Helical minibinder variants against a VOC family protein

A phenylalanine on a loop was the most distinctive residue of this site on a VOC family protein from Pseudomonadota. Two helices of a 79-residue minibinder closed around its ring. Every structure and effect on binding described here is a computed prediction, presumably a reasonable guess, and none was measured.

Target sequence: MRLYGQRVFVEDLKSARQFYHEVLGLSIDWEDADAIGFDIGATLIIEAVGDTDEGDEGGTLVGRFVGCSLAVNDIEASYRSLVEKGVTFSGPPERQHWGGVLAYFRDPYGNVLTLLGE

Starting binder sequence: MTEEEYAGALGRAQRAVNRALARTDDPEAELALMTGYHDLAFATPEQRREPAQEFLDALERHGVRDPELERILRRIVAS

Predicted structure:
Amino acid sequence: MRLYGQRVFVEDLKSARQFYHEVLGLSIDWEDADAIGFDIGATLIIEAVGDTDEGDEGGTLVGRFVGCSLAVNDIEASYRSLVEKGVTFSGPPERQHWGGVLAYFRDPYGNVLTLLGE
Amino acid sequence: MTEEEYAGALGRAQRAVNRALARTDDPEAELALMTGYHDLAFATPEQRREPAQEFLDALERHGVRDPELERILRRIVAS
């Protein structure tokens, strides 16, 4: 058994494709009318919400803290590069007591993704 | 607590973090919520109590009130 992927919901696939492919530099694995799968080892599934899609607890599916971690080789370099490209971070990379280095950024729809470094 | 129960607790904690983030506009409180979740997710089975207690303490320090999240964390501390 292996993790296939993580779903992230967006309002518009064209602008999401620009952000995840062009700005973040993620490779497209597959693409259809309602979603784009990005290859990050597992699949990051960027999915358009439909008119009938609703959040479980009365919220929206869009603009969530995703909770997965995207590992990078050099988190300081990745942070600087993405900031230069206009990506909004909650702060610079910070070392955690368990040893990992974390930084949080937002896509154009308010979804929060996490960079993990060493 | 079993591994299945802990996985369920993490899922509920993520949903509670999302609810609290929706009510939180202080950047330091937002970082505490996100960091506390990751500390639980990376904790080894033998060392889950400490990150849960640290998360509770961080919520108090940053004035974040979410009764469901606090209940989840206290249950992990007690396990």
């Amino acid at each position: 058994m292996r993790l296939y992927g993580q779903r992230v919901f967006v309002e518009d696939l064209k602008s999401a494709r620009q952000f995840y492919h062009e700005v973040l530099g993620l490779s497209i694995d597959w693409e259809d009318a309602d979603a784009i799968g990005f290859d990050i080892g597992a699949t990051l599934i960027i999915e358009a919400v439909g008119d009938t899609d609703e959040g479980d607890e009365g919220g929206t599916l869009v603009g969530r803290f995703v909770g997965c971690s995207l590992a990078v080789n050099d988190i300081e370099a990745s942070y600087r590069s993405l900031v230069e490209k206009g990506v909004t971070f909650s702060g610079p990379p910070e070392r955690q007591h368990w040893g990992g280095v974390l930084a949080y950024f937002r896509d154009p729809y308010g979804n929060v993704l996490t960079l993990l470094g060493e | 607590m079993t591994e299945e129960e802990y996985a369920g607790a993490l899922g509920r904690a993520q949903r509670a973090v999302n609810r609290a983030l929706a009510r939180t506009d202080d950047p330091e409180a937002e970082l505490a919520l996100m960091t506390g979740y990751h500390d639980l997710a990376f904790a080894t089975p033998e060392q889950r109590r400490e990150p849960a207690q640290e998360f509770l303490d961080a919520l108090e320090r940053h004035g974040v009130r979410d009764p469901e999240l606090e209940r989840i964390l206290r249950r992990i501390v007690a396990s």

That ring, target Phe65, lay against binder Val17, Asn18 and Leu21 from helix 1 and Met34, Tyr37 and His38 from helix 2. Helix 2 also crossed the target's strands near Tyr104 and reached a second loop bearing His97 and Trp98. Each round edited the running best, initially this starting binder.

In round 1, Asp39Pro/Glu54Asn gave a large predicted loss. Binder Asp39 had rested against target His97 and Trp98 and hydrogen-bonded to the latter, while Glu54 on helix 3 had only grazed His97. The variant could not be placed reliably. Proline probably removed that bond and strained helix 2, although the two edits were not separated.

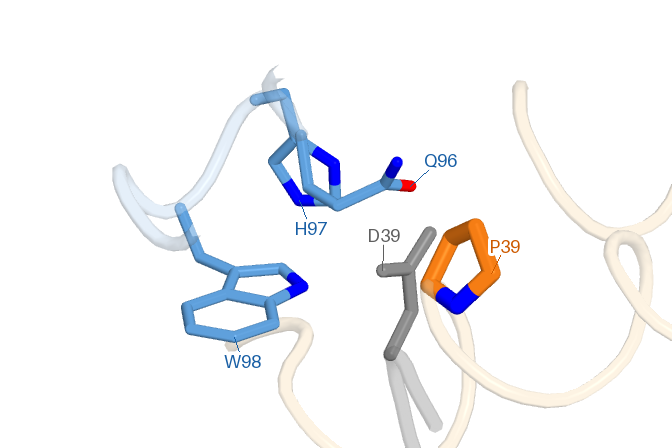
Asp39Pro near target Gln96, His97 and Trp98, with the old side chain gray, the new one orange and target residues blue. These views use one predicted model apiece and draw its polar contacts as dashes; the discussion ignores those that don't recur across predictions.

Round 2, Asn18Val/Thr35Ser, was predicted to destabilize the complex severely. Binder Asn18 had hydrogen-bonded to the backbone of target Phe65, and Thr35 to target Tyr104. No dependable binding mode emerged. Serine keeps a hydroxyl whereas valine has no polar group, which made position 18 the likelier cause without proving it.

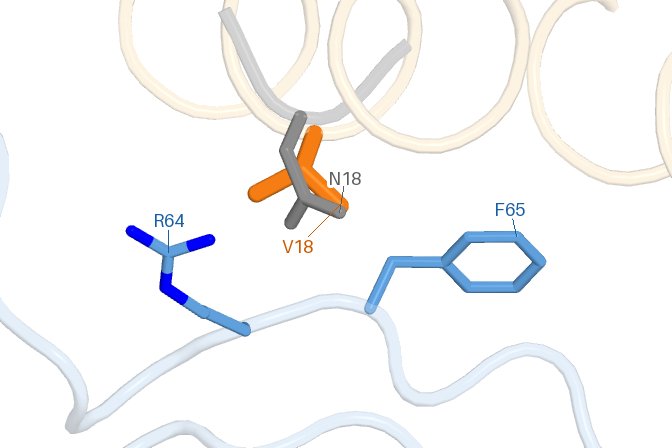
Asn18Val overlaid on the earlier pose, beside target Arg64 and Phe65.

The Tyr37Leu variant of round 3 was expected to be a weaker binder. The tyrosine on helix 2 had covered target Phe65 and Gly67, and with leucine the binder's placement became uncertain. A broad ring may suit the flat backbone around a glycine better than a shorter, branched side chain does.

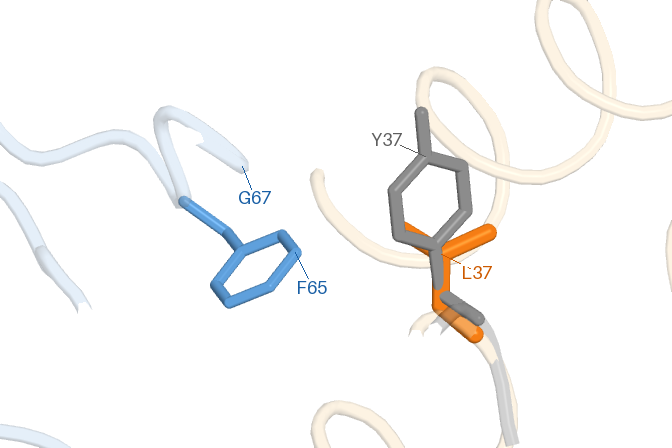
Tyr37Leu with target Phe65 and Gly67.

Round 4 introduced Gln14His, a predicted gain. The glutamine on helix 1 had hydrogen-bonded to the backbone of target Phe65 and Val66. Histidine kept those bonds and also laid its ring against both residues, apparently adding a closer fit to the same polar attachment. This variant became the running best.

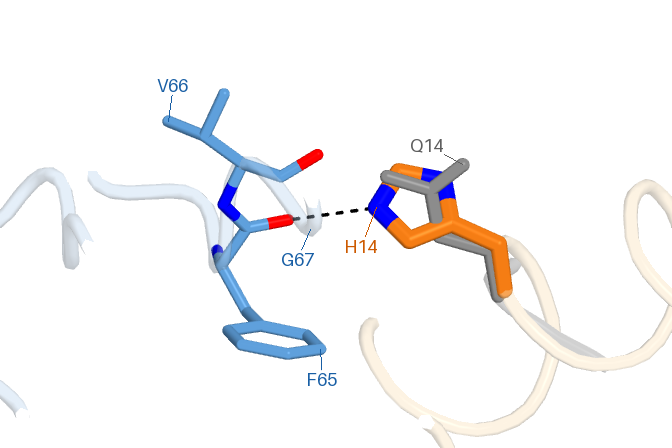
Gln14His with target Phe65, Val66 and Gly67.

With Asn18Tyr in round 5, the design was expected to be a much weaker binder. Asparagine had fitted against target Arg64 and Phe65 while bonding to the loop backbone. The variant found no convincing position, plausibly because tyrosine was too long and bulky to make that close-range bond.

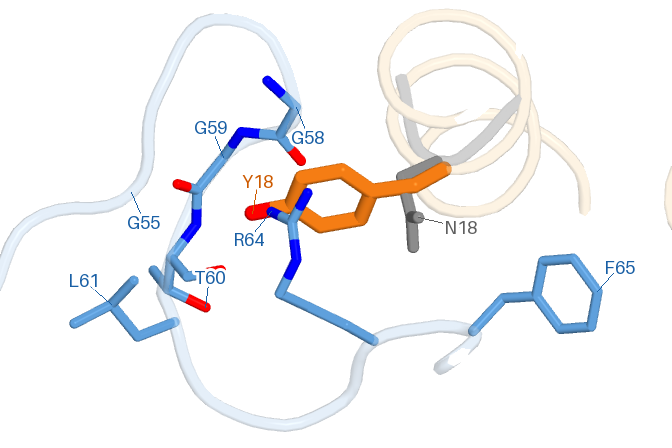
Asn18Tyr overlaid on the earlier pose, among target residues including Leu61, Arg64 and Phe65.

Met34Asn brought a large predicted loss in round 6. From helix 2, methionine had spanned target Phe65, Tyr104 and Val112, joining the loop contact to the strands. The variant's position was unresolved, but a short polar amide would be a poor filler for this hydrophobic space.

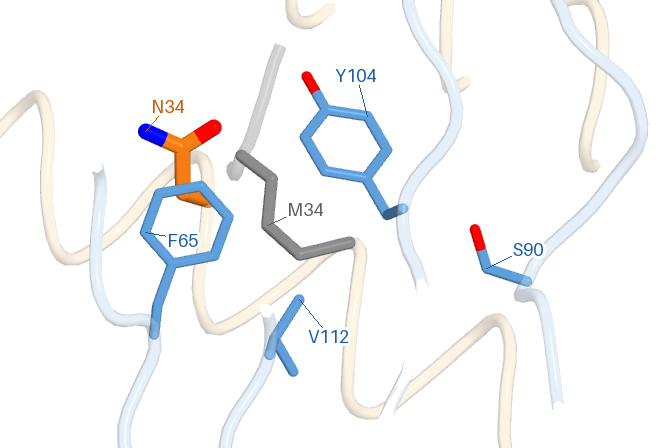
Met34Asn with target Phe65, Ser90, Tyr104 and Val112.

Round 7, Thr35Val, left predicted binding about unchanged and was not kept. Valine replaced the side-chain hydrogen bond to target Tyr104 with nonpolar contact, and the backbone bond survived. Binder Met34 and His38 gained hydrogen bonds to Tyr104, while His38 lost its bond to target Thr114. The threonine hydroxyl appeared dispensable.

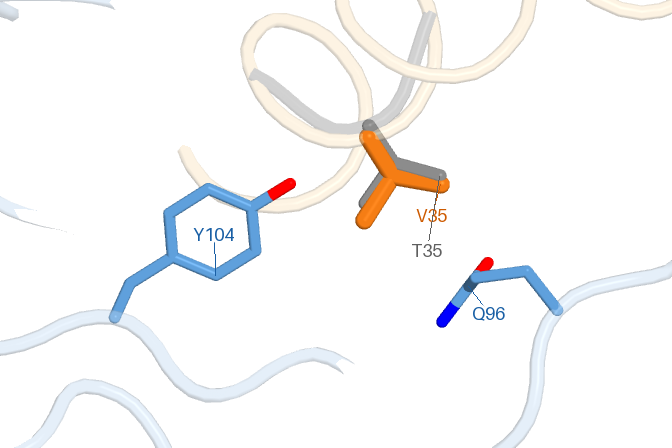
Thr35Val with target Gln96 and Tyr104.

In round 8, Thr35Arg was predicted to be roughly neutral, so threonine stayed. Arginine gave up this position's hydrogen bonds to target Tyr104, lay along Gln96 and Tyr104, and formed a salt bridge with Glu94. Binder Met34 and His38 again bonded to Tyr104, but His38 lost its contact with target Gly67 and its bond to Thr114. These changes may have cancelled out.

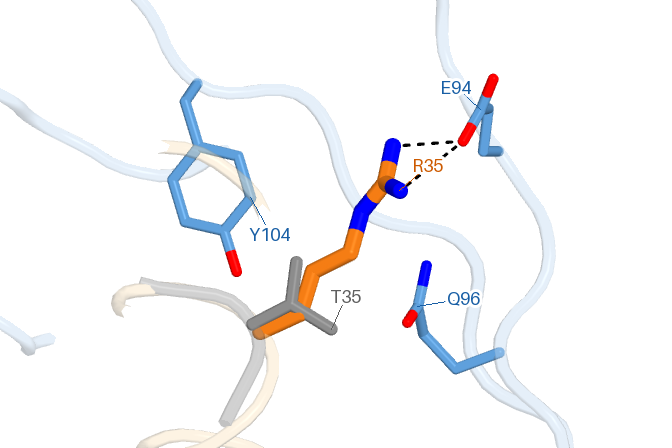
Thr35Arg with target Glu94, Gln96 and Tyr104.

His14Phe, in round 9, was predicted to destabilize the complex. Phenylalanine touched target Phe65, Val66 and Gly67 but could not make histidine's hydrogen bonds to the backbone. Binder Tyr37 and His38 also lost contact with Gly67, and the bonds around target Tyr104 rearranged. A ring alone seemed insufficient beside this loop's polar backbone.

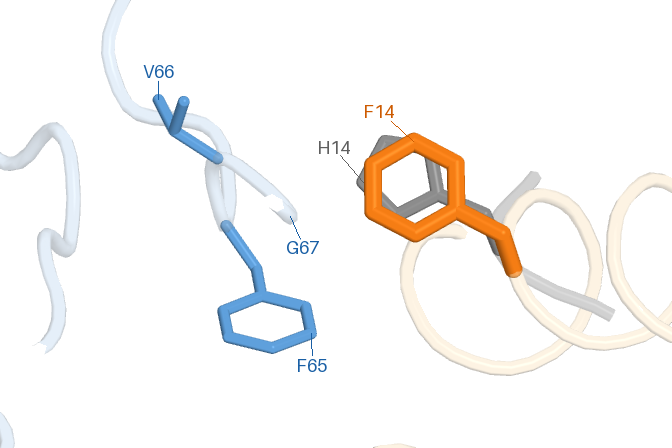
His14Phe with target Phe65, Val66 and Gly67.

Round 10 made the edit Leu21Ala, a predicted loss. Leucine had reached from helix 1 to target Phe65, whereas alanine made no lasting contact, and binder His14 no longer rested against target Val66. Shortening the side chain probably opened one edge of the hydrophobic enclosure around Phe65.

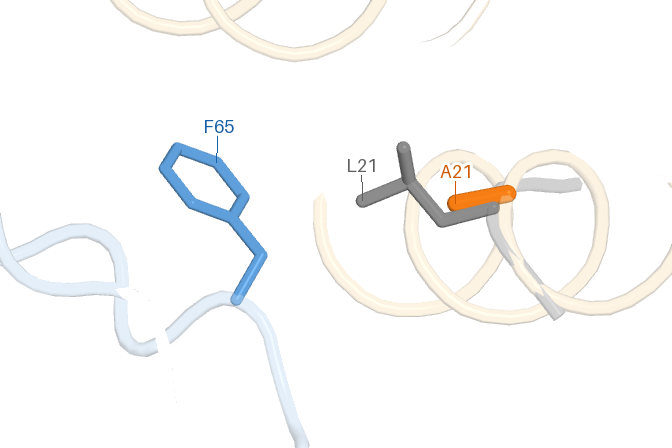
Leu21Ala with target Phe65.

Glu54Thr made little predicted difference in round 11 and was not carried forward. Glutamate had only brushed target His97, and threonine had no consistent partner, so there was presumably little to lose. Hydrogen bonds from binder Thr35 to target Tyr104 and from binder His38 to target Thr114 also disappeared without evident cost.

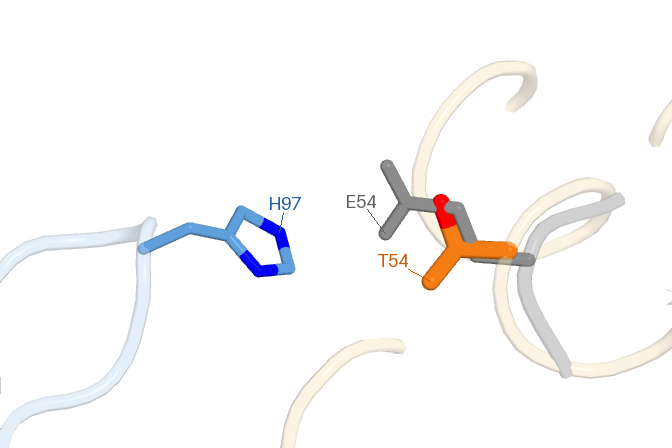
Glu54Thr with target His97.

Round 12 combined Asn18Asp/His38Arg and was expected to yield a far weaker binder. Binder His38 had nestled among target Phe65, Gly67, Leu102, Tyr104 and Thr114, hydrogen-bonding to the last. The variant had no trustworthy placement. Arginine may have overfilled that space, and aspartate lacks the amide that Asn18 offered to the Phe65 backbone, so either edit could have been responsible.

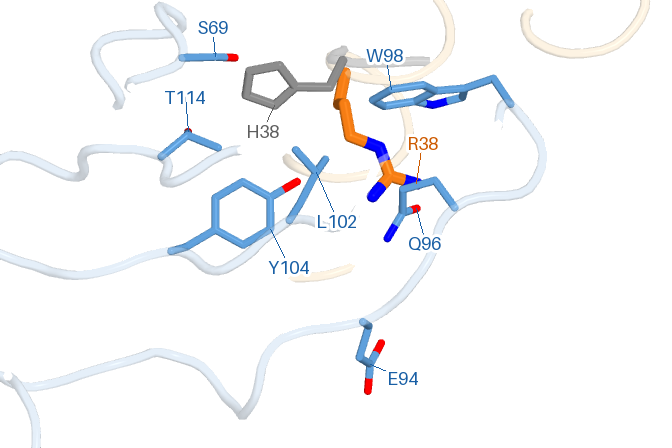
His38Arg overlaid on the earlier pose, among target residues including Ser69, Leu102, Tyr104 and Thr114.

In round 13, Pro51Phe was predicted to stabilize the complex. Proline on helix 3 had made no persistent contact, but phenylalanine reached the rings of target His97 and Trp98. Binder Asp39 and Glu54 gained hydrogen bonds to His97, while Thr35 lost its side-chain bond to target Tyr104. Aromatic contact likely secured this second loop, and the edit joined Gln14His in the running best.

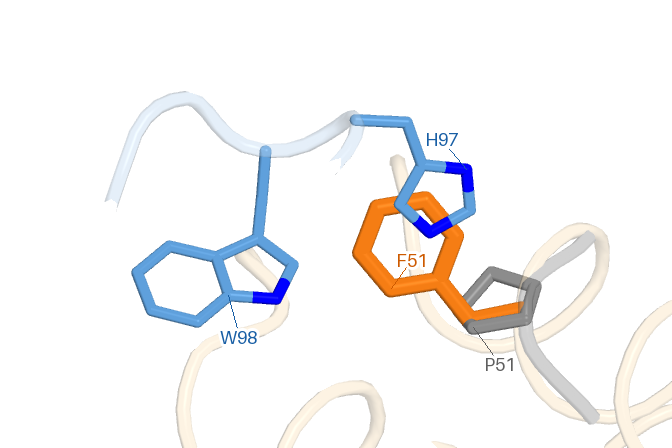
Pro51Phe with target His97 and Trp98.

Arg15Ala/Arg19Asn produced a predicted gain in round 14, and both edits were carried forward. On helix 1, Arg15 had made only glancing contact with target Asp56 and Glu57, and Arg19 with Glu57. Neither replacement engaged the target consistently. The contacts did not explain the result, and neither edit could be credited alone.

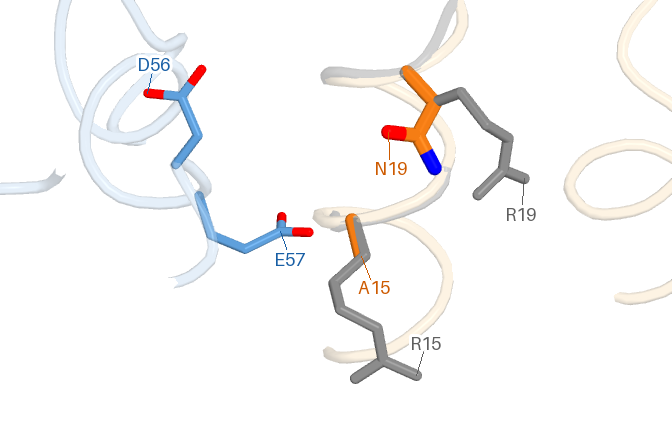
Arg15Ala/Arg19Asn with target Asp56 and Glu57.

Round 15, Asn18Lys, was predicted to destabilize the complex greatly. Asparagine's fit against target Arg64 and Phe65 gave way to an uncertain arrangement. Lysine can donate hydrogen bonds, but its length and its positive charge near Arg64 may have interfered. Together with the earlier replacements, this suggested a need for a small, neutral amide.

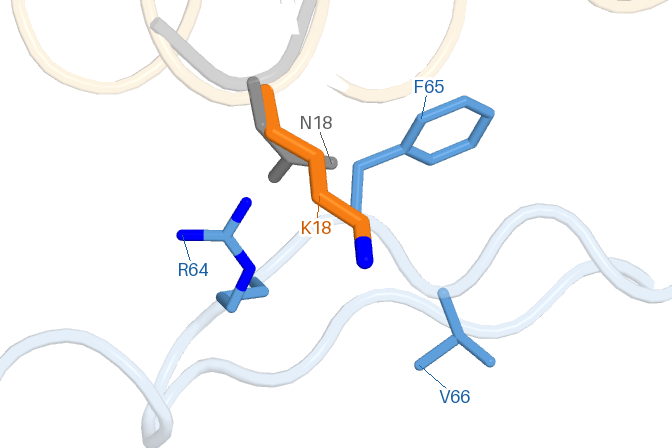
Asn18Lys overlaid on the earlier pose, beside target Arg64, Phe65 and Val66.

The Phe51Gln variant of round 16 was expected to be a weaker binder. Where phenylalanine had covered target His97 and Trp98, glutamine merely skimmed His97. Binder Asp39 and Glu54 also lost their hydrogen bonds to His97, suggesting that the ring had supported the neighboring polar contacts.

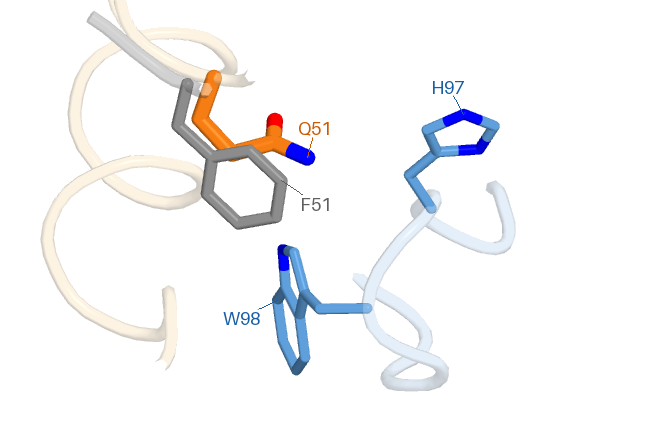
Phe51Gln with target His97 and Trp98.

In round 17, Tyr37Trp/Phe51Asn gave a predicted loss. Tryptophan kept tyrosine's contacts with target Phe65 and Gly67. Asparagine touched and hydrogen-bonded to target His97 but, unlike phenylalanine, missed Trp98. Losing that contact was a plausible cause, though a cost from the larger ring at position 37 could not be excluded.

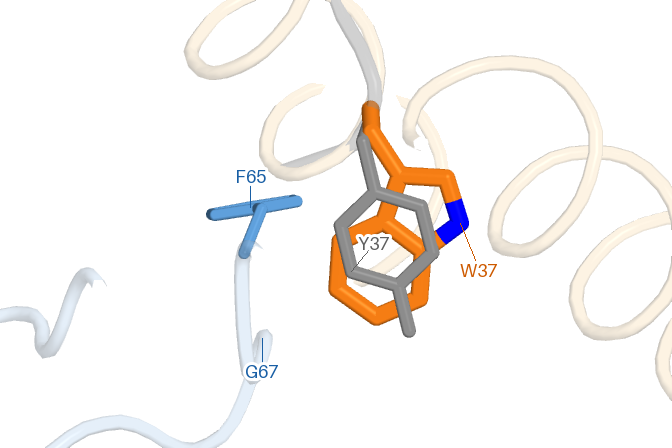
Tyr37Trp with target Phe65 and Gly67.

The best design overall came from round 14 and carried Gln14His/Arg15Ala/Arg19Asn/Pro51Phe. It was expected to be a much stronger binder than the start, and its interface was modelled with confidence.

Final binder sequence: MTEEEYAGALGRAHAAVNNALARTDDPEAELALMTGYHDLAFATPEQRREFAQEFLDALERHGVRDPELERILRRIVAS

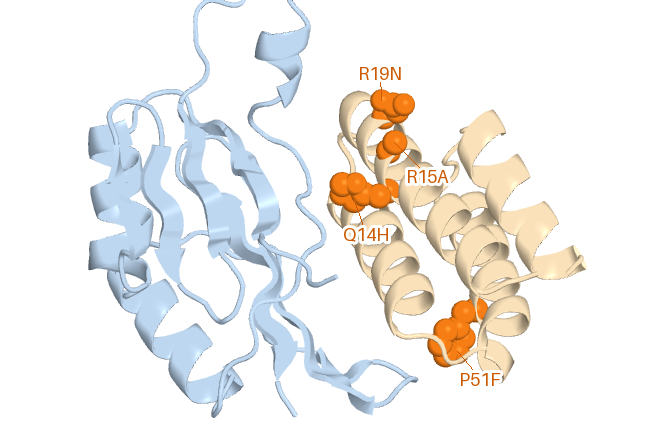
The whole final complex, with the target pale blue, the binder pale orange and side chains that differ from the start as orange spheres.

The predictions favored a binder that enclosed target Phe65 and hydrogen-bonded to the backbone around it. Binder Val17, Leu21, Met34 and the ring of Tyr37 supplied the hydrophobic enclosure, while a polar ring at position 14 and asparagine at 18 supplied the bonds. Over the strands, binder His38 sat against target Leu102, Tyr104 and Thr114 and bonded to Ser69. Binder Glu30, Leu31 and Phe42, never edited, met target Arg106, Tyr104 and Trp98 respectively. At the target's His97 and Trp98 loop, the predictions preferred phenylalanine at binder position 51, alongside the hydrogen-bonding Asp39.

Binder positions 35 and 54 tolerated the single edits tried, and alanine at 15 with asparagine at 19 was preferred to the arginine pair. The predictions argued against replacing Asn18, losing hydrogen bonding at 14, shrinking the side chains at 21 or 37, and putting polar amides at 34 or 51. Proline at 39 and arginine at 38 also looked unfavorable, though each was seen only alongside another edit.